Substitutions in a minibinder against a Burkholderia stagnalis FimD/PapC domain

The target was the FimD/PapC C-terminal domain-containing protein from Burkholderia stagnalis.

Target sequence: MRIKFEAEGGGRSAIIRAKTADGQPLPFGAQVFDASNQEVGTVAQAGRIIVRSMKGDLGEFSVKWGDGANAQCRMSIVLPKANENDRSPWTVVDSVCAP

Starting sequence of the 94-residue minibinder: MKKYKVTLSDGSVFYAVLFGGILELILQEGDKSYLIAIYLNGKPASIFNIEDGKDKEVKLPKKELKTVEDLTERLNLVLKKEGFNITAILEEIN

Here is the predicted structure of the unmutated complex.
Amino acid sequence: MRIKFEAEGGGRSAIIRAKTADGQPLPFGAQVFDASNQEVGTVAQAGRIIVRSMKGDLGEFSVKWGDGANAQCRMSIVLPKANENDRSPWTVVDSVCAP
Amino acid sequence: MKKYKVTLSDGSVFYAVLFGGILELILQEGDKSYLIAIYLNGKPASIFNIEDGKDKEVKLPKKELKTVEDLTERLNLVLKKEGFNITAILEEIN
């Protein structure tokens, strides 16, 4: 069975530089879930998160690194409009992940 | 989604994620970061410098990648071609 989740050209991709409200990087290896509670990424070095195939300009995510409310946070990102002269396949954004 | 632990020859450890037929990881060297994407269908890999926004293809022999050993070998070809002067070992994790 071939894995087919998508969809290169159809969605947008983002690299999120995420920090807590206190300015601390998120835990390395934490799980990232979208609004449908599907795991869509993991926290990499220095709090960076890769998300592929975003639909539209708005993304809502939760980040979890343990069980319970004290081991998770939420963040929203808004990508700039793609009709500018942006030729990069990736958009880098900053975000704050808060309880 | 599958996760892999990536251990580099300098002792550093990273995570890689296999999602949608694409293995992706971010390498950090000093103040520079690179996203590397490796495709299970064997098309050329991609490397993207996060700080300057530049990407390029890394041309490699076409090969379908089936095992963790295939992925490890492919990543090491990318690292060698891009001049990182390090090698990697991938281990599948839950």

All structures and effects on binding reported here came from computation rather than measurement.

The first mutant carried F48E, in the binder's fifth strand, where the phenylalanine lay against target I15 and W90. For F48E, the model expected binding to fall. The mutant could not be placed reliably on the target, probably because a charged carboxylate was a poor partner for these nonpolar side chains. The starting design remained the parent sequence, the best design so far and the basis for the next mutant.

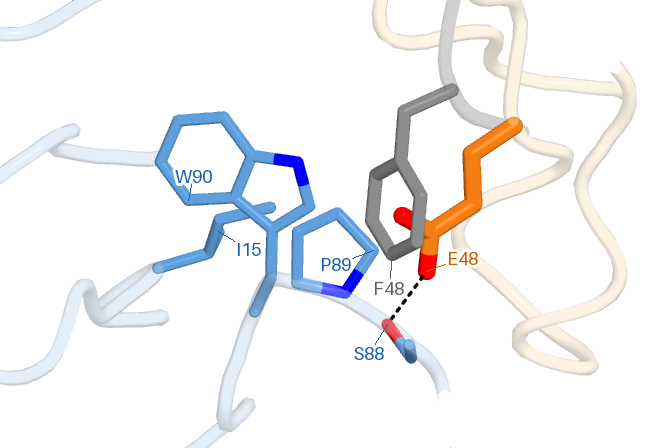
Binder substitution F48E, with the old side chain in gray, the new one in orange, and target I15, S88, P89 and W90 in blue. Each close-up shows one of several predicted models, with close polar atoms joined by dashes; only those that persist from model to model count as bonds in the text.

F48V replaced the same ring, next to target I15 and W90, with a small branched side chain. When this substitution was made, predicted binding stayed about level, and the parent sequence was kept. Valine retained both contacts, while the binder shifted so that its F19, I22 and I50 met target V40, R52 and R17, respectively. A smaller residue thus seemed tolerable here if it was nonpolar.

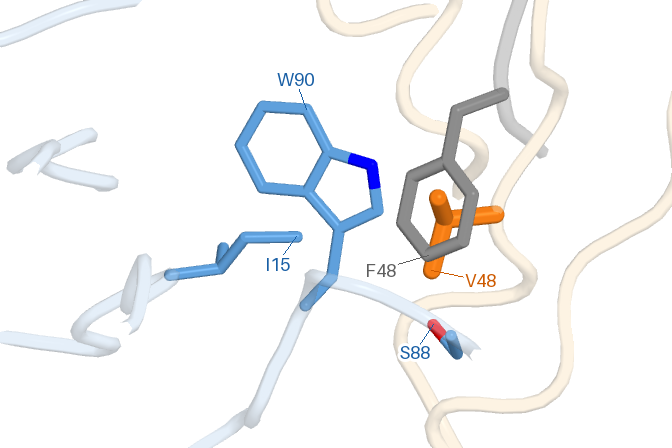
Binder F48V beside target I15, S88 and W90.

I26K and I50L were introduced together. Binder I26, in the third strand, touched target A44, R48 and I50, and the binder's own I50, in a loop, touched target I15. With this pair, the binder was predicted to bind less avidly, and neither change was retained. No dependable arrangement of the complex emerged. Lysine may have been unfavorable near the positive charge of target R48, but its effect could not be separated from that of the leucine.

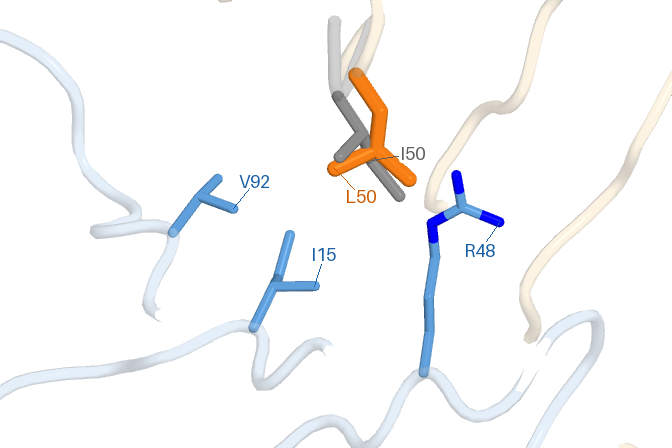
Binder I50L, overlaid on the parent sequence's pose, with target I15, R48 and V92.

E51M replaced a binder loop glutamate that formed a salt bridge with target R48. Against the parent sequence, E51M was predicted to give a poorer binder, and it was set aside. The mutant's position on the target was uncertain. Methionine has no charge to pair with arginine, so loss of the salt bridge was the likely cause.

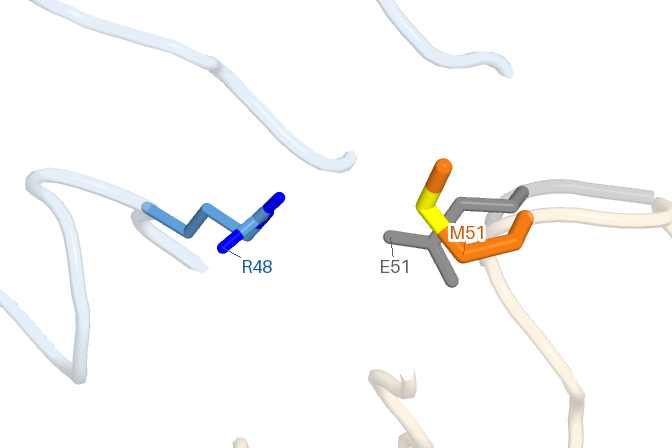
Binder E51M, overlaid on the parent sequence's pose, with target R48.

The next mutant combined Y15T and I50W. Binder Y15, in the second strand, rested on target F28 and G29, and binder I50 on target I15. Once both were introduced, the modelled interaction weakened, and the pair was dropped. No binding mode was well defined. Tryptophan may have crowded the loop site, or threonine may have covered target F28 too little, but neither substitution was tested alone.

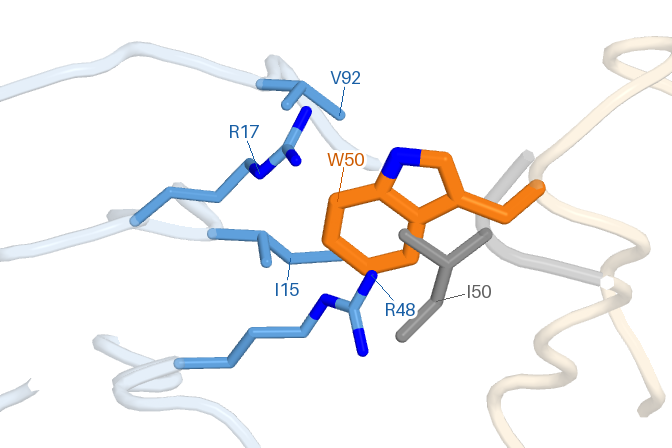
Binder I50W among target I15, R17, R48 and V92.

Y15N and F19I both altered the binder's second strand, where Y15 contacted target F28 and G29 and F19 only grazed target F5 and E39. On this prediction, the pair made binding little different, and the parent sequence stood. Binder N15 lightly brushed target F28, G29 and T42, and I19 had no consistent partner. Binder F14 gained a contact with target F28, which may have offset the loss of the tyrosine ring.

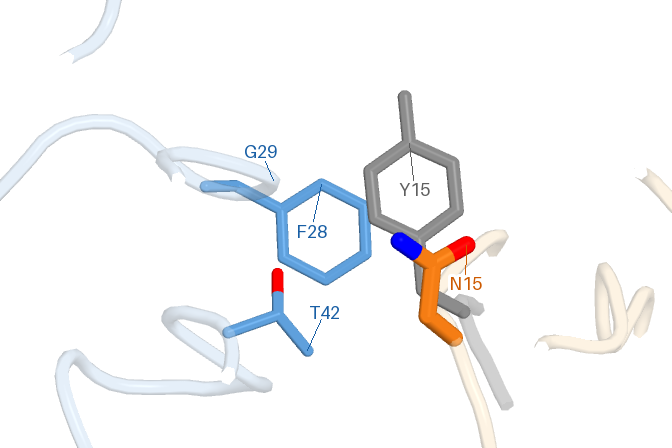
Binder Y15N near target F28, G29 and T42.

F14L was paired with L35I. Binder F14, in the second strand, lay against target Q45, and L35, in the fourth, sat among target I15, I50 and W90. For this pair, the model expected binding to decline, and it was not carried forward. The complex was too uncertain for contacts to be assigned. Isoleucine branches closer to the backbone than leucine and might have fitted the nonpolar patch less well, although F14L could also have been responsible.

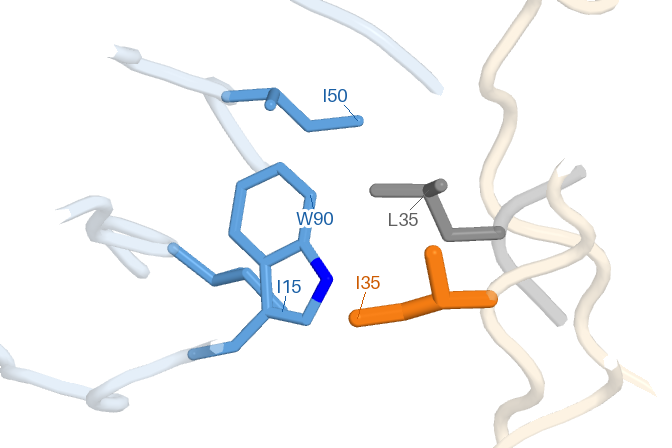
Binder L35I with target I15, I50 and W90.

L35W and F48Q changed two binder residues that both touched target I15 and W90, with L35 also reaching target I50. When both were made, computed binding went down, so the parent sequence was unchanged. The model found no convincing placement. Added bulk at one position and a polar amide at the other could each have disturbed packing on the same hydrophobic surface.

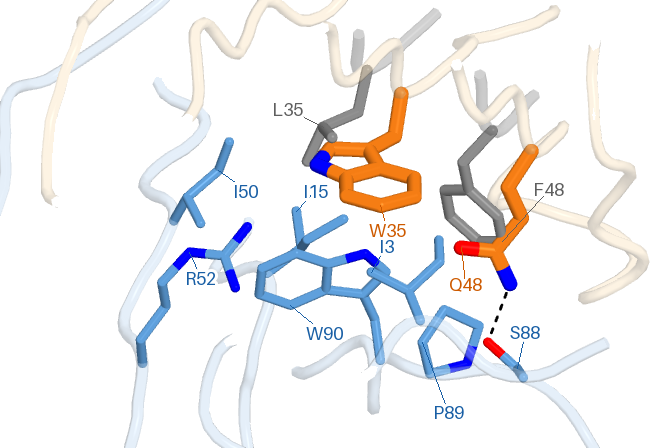
Binder L35W and F48Q with nearby target residues, including I15, I50 and W90.

F14I and L35F again varied the binder residues facing target Q45 and the target patch of I15, I50 and W90, respectively. With these substitutions, the binder was predicted to bind roughly as before, and they were not adopted. The result was doubtful because the mutant had no reliable bound structure, and contacts therefore could not explain it.

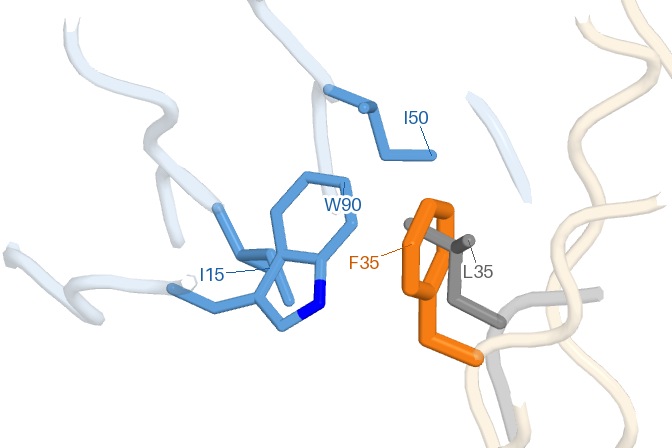
Binder L35F with target I15, I50 and W90.

D55Y lay in the binder's sixth strand, where aspartate touched target P89. Relative to the parent sequence, D55Y was predicted to yield a better binder. The tyrosine spread across target S88, P89 and W90, suggesting that a broad aromatic face suited the proline and tryptophan rings better than a short acid did. Elsewhere, binder S46 met target W90, while target R52 gained a contact with binder I22 and a backbone hydrogen bond from binder F19. This mutant became the parent sequence.

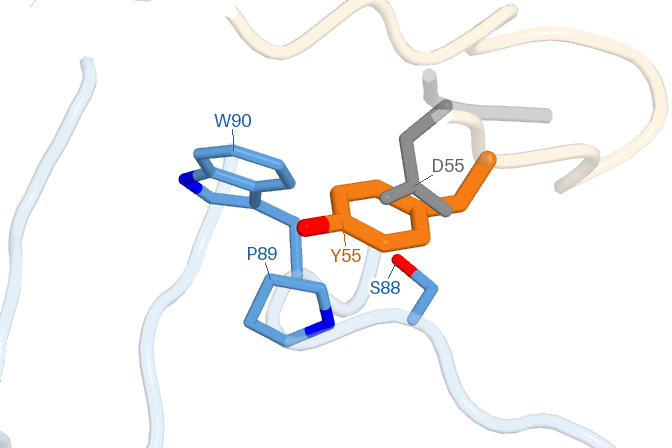
Binder D55Y beside target S88, P89 and W90.

F19L replaced a second-strand phenylalanine that now both leaned on target R52 and hydrogen-bonded to it through the backbone. Once F19L was introduced, the predicted interaction persisted essentially unaltered, and phenylalanine was kept. Leucine preserved the hydrogen bond but not the packing, and binder V17 lost contact with target T42. Those packing contacts apparently contributed little in this background.

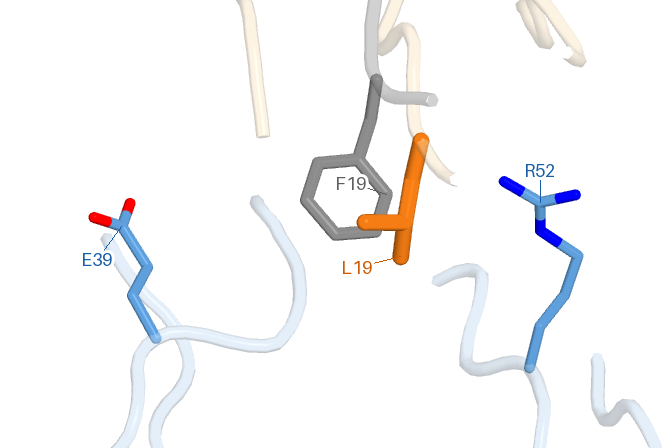
Binder F19L near target E39 and R52.

I50K placed a lysine in the binder loop where isoleucine contacted target I15 and V92. On this prediction, I50K made binding far weaker, and it was rejected. No trustworthy pose was obtained. The likely reason was the cost of holding a charge against two aliphatic side chains, perhaps compounded by repulsion from nearby target R48.

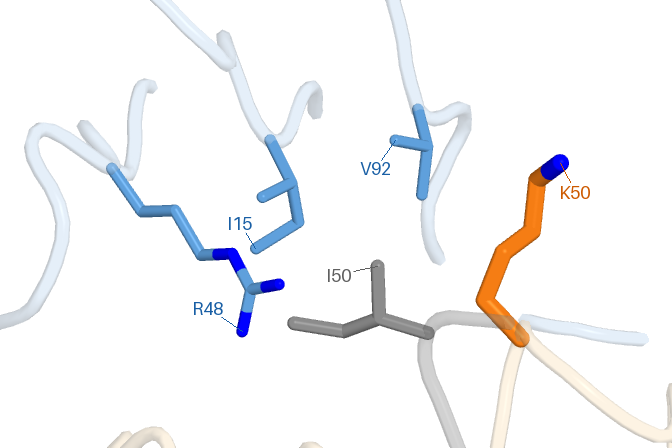
Binder I50K with target I15, R48 and V92.

E24Y altered the binder's third strand, where glutamate lay against target I50 and R52 and formed a salt bridge with the latter. For E24Y, the model expected binding to rise sharply. Tyrosine gave up the salt bridge and rested on target I50 and W90, probably extending the hydrophobic interface. The binder also shifted: its M1 moved from target E39, V40 and G41 to T42, its K3 met target F28, and its Y15 made a backbone hydrogen bond to target Q45. E24Y joined D55Y in the parent sequence.

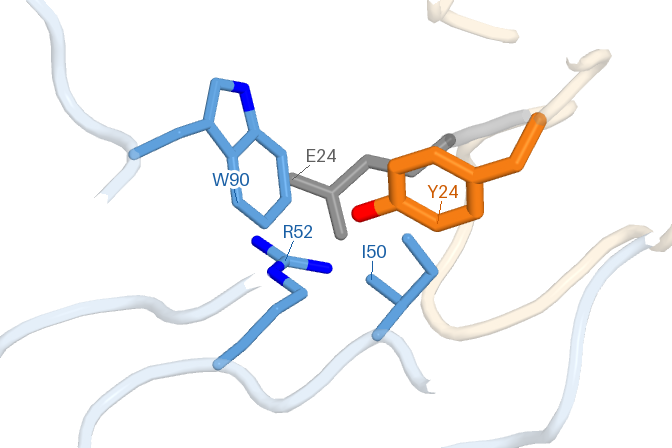
Binder E24Y among target I50, R52 and W90.

Y24M then exchanged that tyrosine, seated on target I50 and W90, for a flexible nonpolar chain. When this substitution was made, predicted binding dropped, and tyrosine was retained. Methionine reached target I50, R52 and W90, but binder F19, L35 and Y55 lost their contacts with target T42, I50 and W90, respectively. Hydrophobicity alone seemed insufficient, and the rigid ring may have helped seat the rest of the interface.

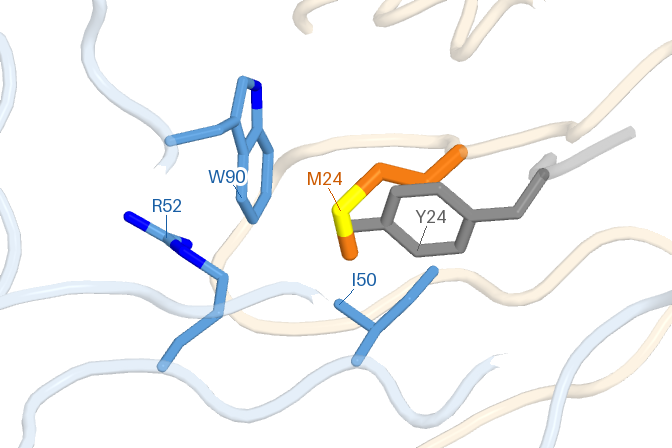
Binder Y24M among target I50, R52 and W90.

I22V shortened a third-strand binder residue that made only glancing contact with target R52. With I22V, the binder was expected to bind about as avidly as before, and the parent sequence was kept. Valine made no persistent contact with the target, consistent with a peripheral position where one methyl group mattered little.

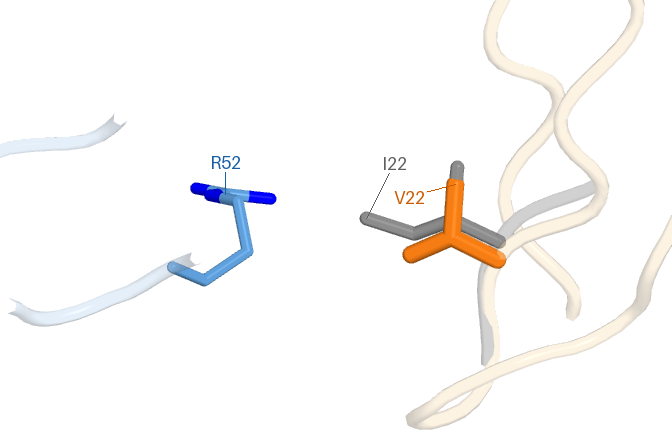
Binder I22V near target R52.

F48Q was next examined alone, at a point when binder F48 contacted target I15, S88, W90 and V92. Against the parent sequence, F48Q was predicted to leave a poorer binder, and it was discarded. Glutamine stayed on target W90 and hydrogen-bonded to its backbone but lost the other partners. Binder A37 gained contact with target W90, binder G53 made a backbone hydrogen bond to target S88, and binder Y55 traded target W90 for R87. These additions apparently did not repay the lost nonpolar packing.

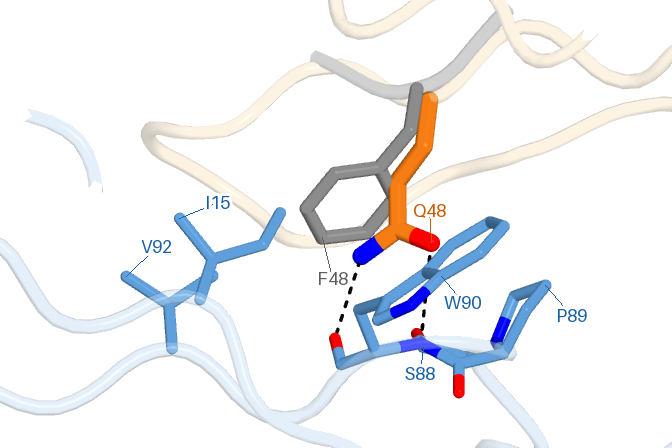
Binder F48Q with target I15, S88, P89, W90 and V92.

G20K, in a binder loop, was combined with A37S, in the fourth strand. Neither original residue touched the target consistently. Once both were introduced, the computed interaction strengthened, and both entered the parent sequence. Binder K20 formed a hydrogen bond to the backbone of target E39, while S37 just brushed target W90. The long lysine side chain offered a plausible explanation, since it could reach where glycine could not, but neither substitution was isolated.

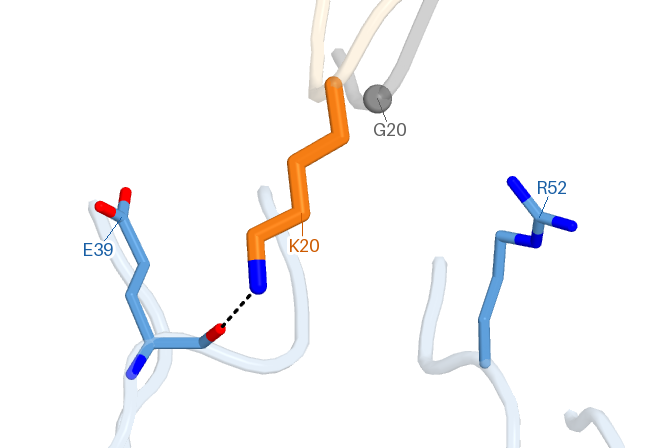
Binder G20K near target E39 and R52.

Y15F removed the hydroxyl from binder Y15, which lay on target F28 and made a backbone hydrogen bond to target Q45. On this prediction, Y15F made no appreciable difference to binding, and tyrosine was kept. Phenylalanine preserved both interactions, presumably because neither required the hydroxyl.

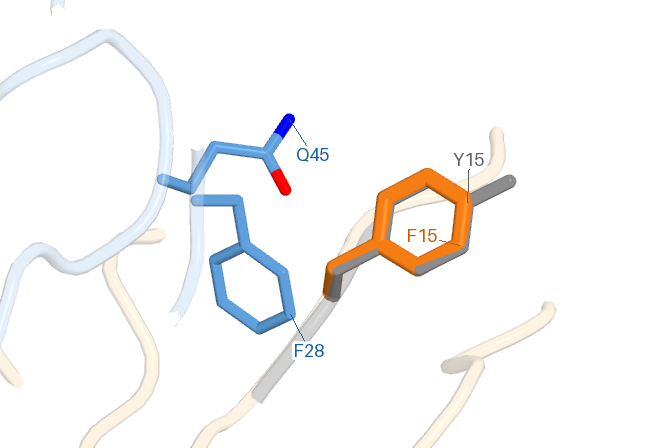
Binder Y15F beside target F28 and Q45.

The best design overall carried G20K, E24Y, A37S and D55Y. It was predicted to bind far better than the starting design, and its interface was modelled with confidence.

Final sequence: MKKYKVTLSDGSVFYAVLFKGILYLILQEGDKSYLISIYLNGKPASIFNIEDGKYKEVKLPKKELKTVEDLTERLNLVLKKEGFNITAILEEIN

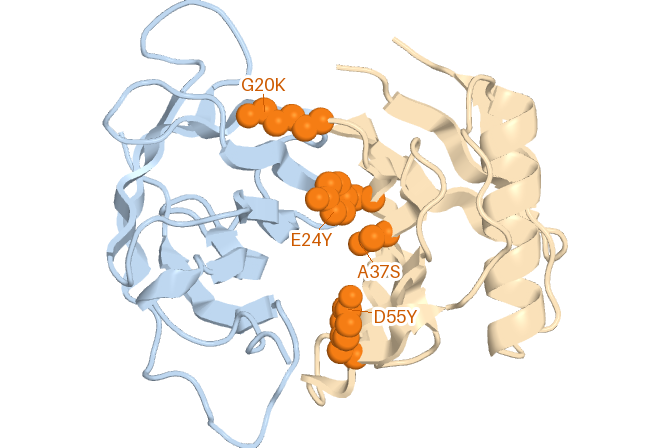
The whole final complex, with the target in pale blue, the binder in pale orange and the side chains that differ from the start as orange spheres.

Taken together, the predictions favored a binder that covered the target surface around I15, I50, P89, W90 and V92 with nonpolar and aromatic side chains. On the binder, this meant tyrosine at positions 24 and 55, a hydrophobic residue at 48 (phenylalanine, with valine tolerated in the starting background) and isoleucine at 50. Binder I26 and L35 also packed against the target, although they were varied only in pairs. Around this core, the predictions favored an acid at binder position 51 to pair with target R48, which also hydrogen-bonded to binder S33, and they favored K20 and S37 in combination.

The binder's second strand covered target F28 and much of the stretch from E39 to Q45. Its positions 15 and 19 accepted conservative changes, as did position 22 in the next strand. The predictions disfavored glutamate or glutamine at binder position 48, methionine in place of Y24 or E51, and especially lysine at binder position 50. Polar contacts appeared worth keeping where they did not displace hydrophobic packing: removing the salt bridge at binder position 51 lowered predicted binding, whereas trading the one at position 24 for an aromatic ring raised it greatly.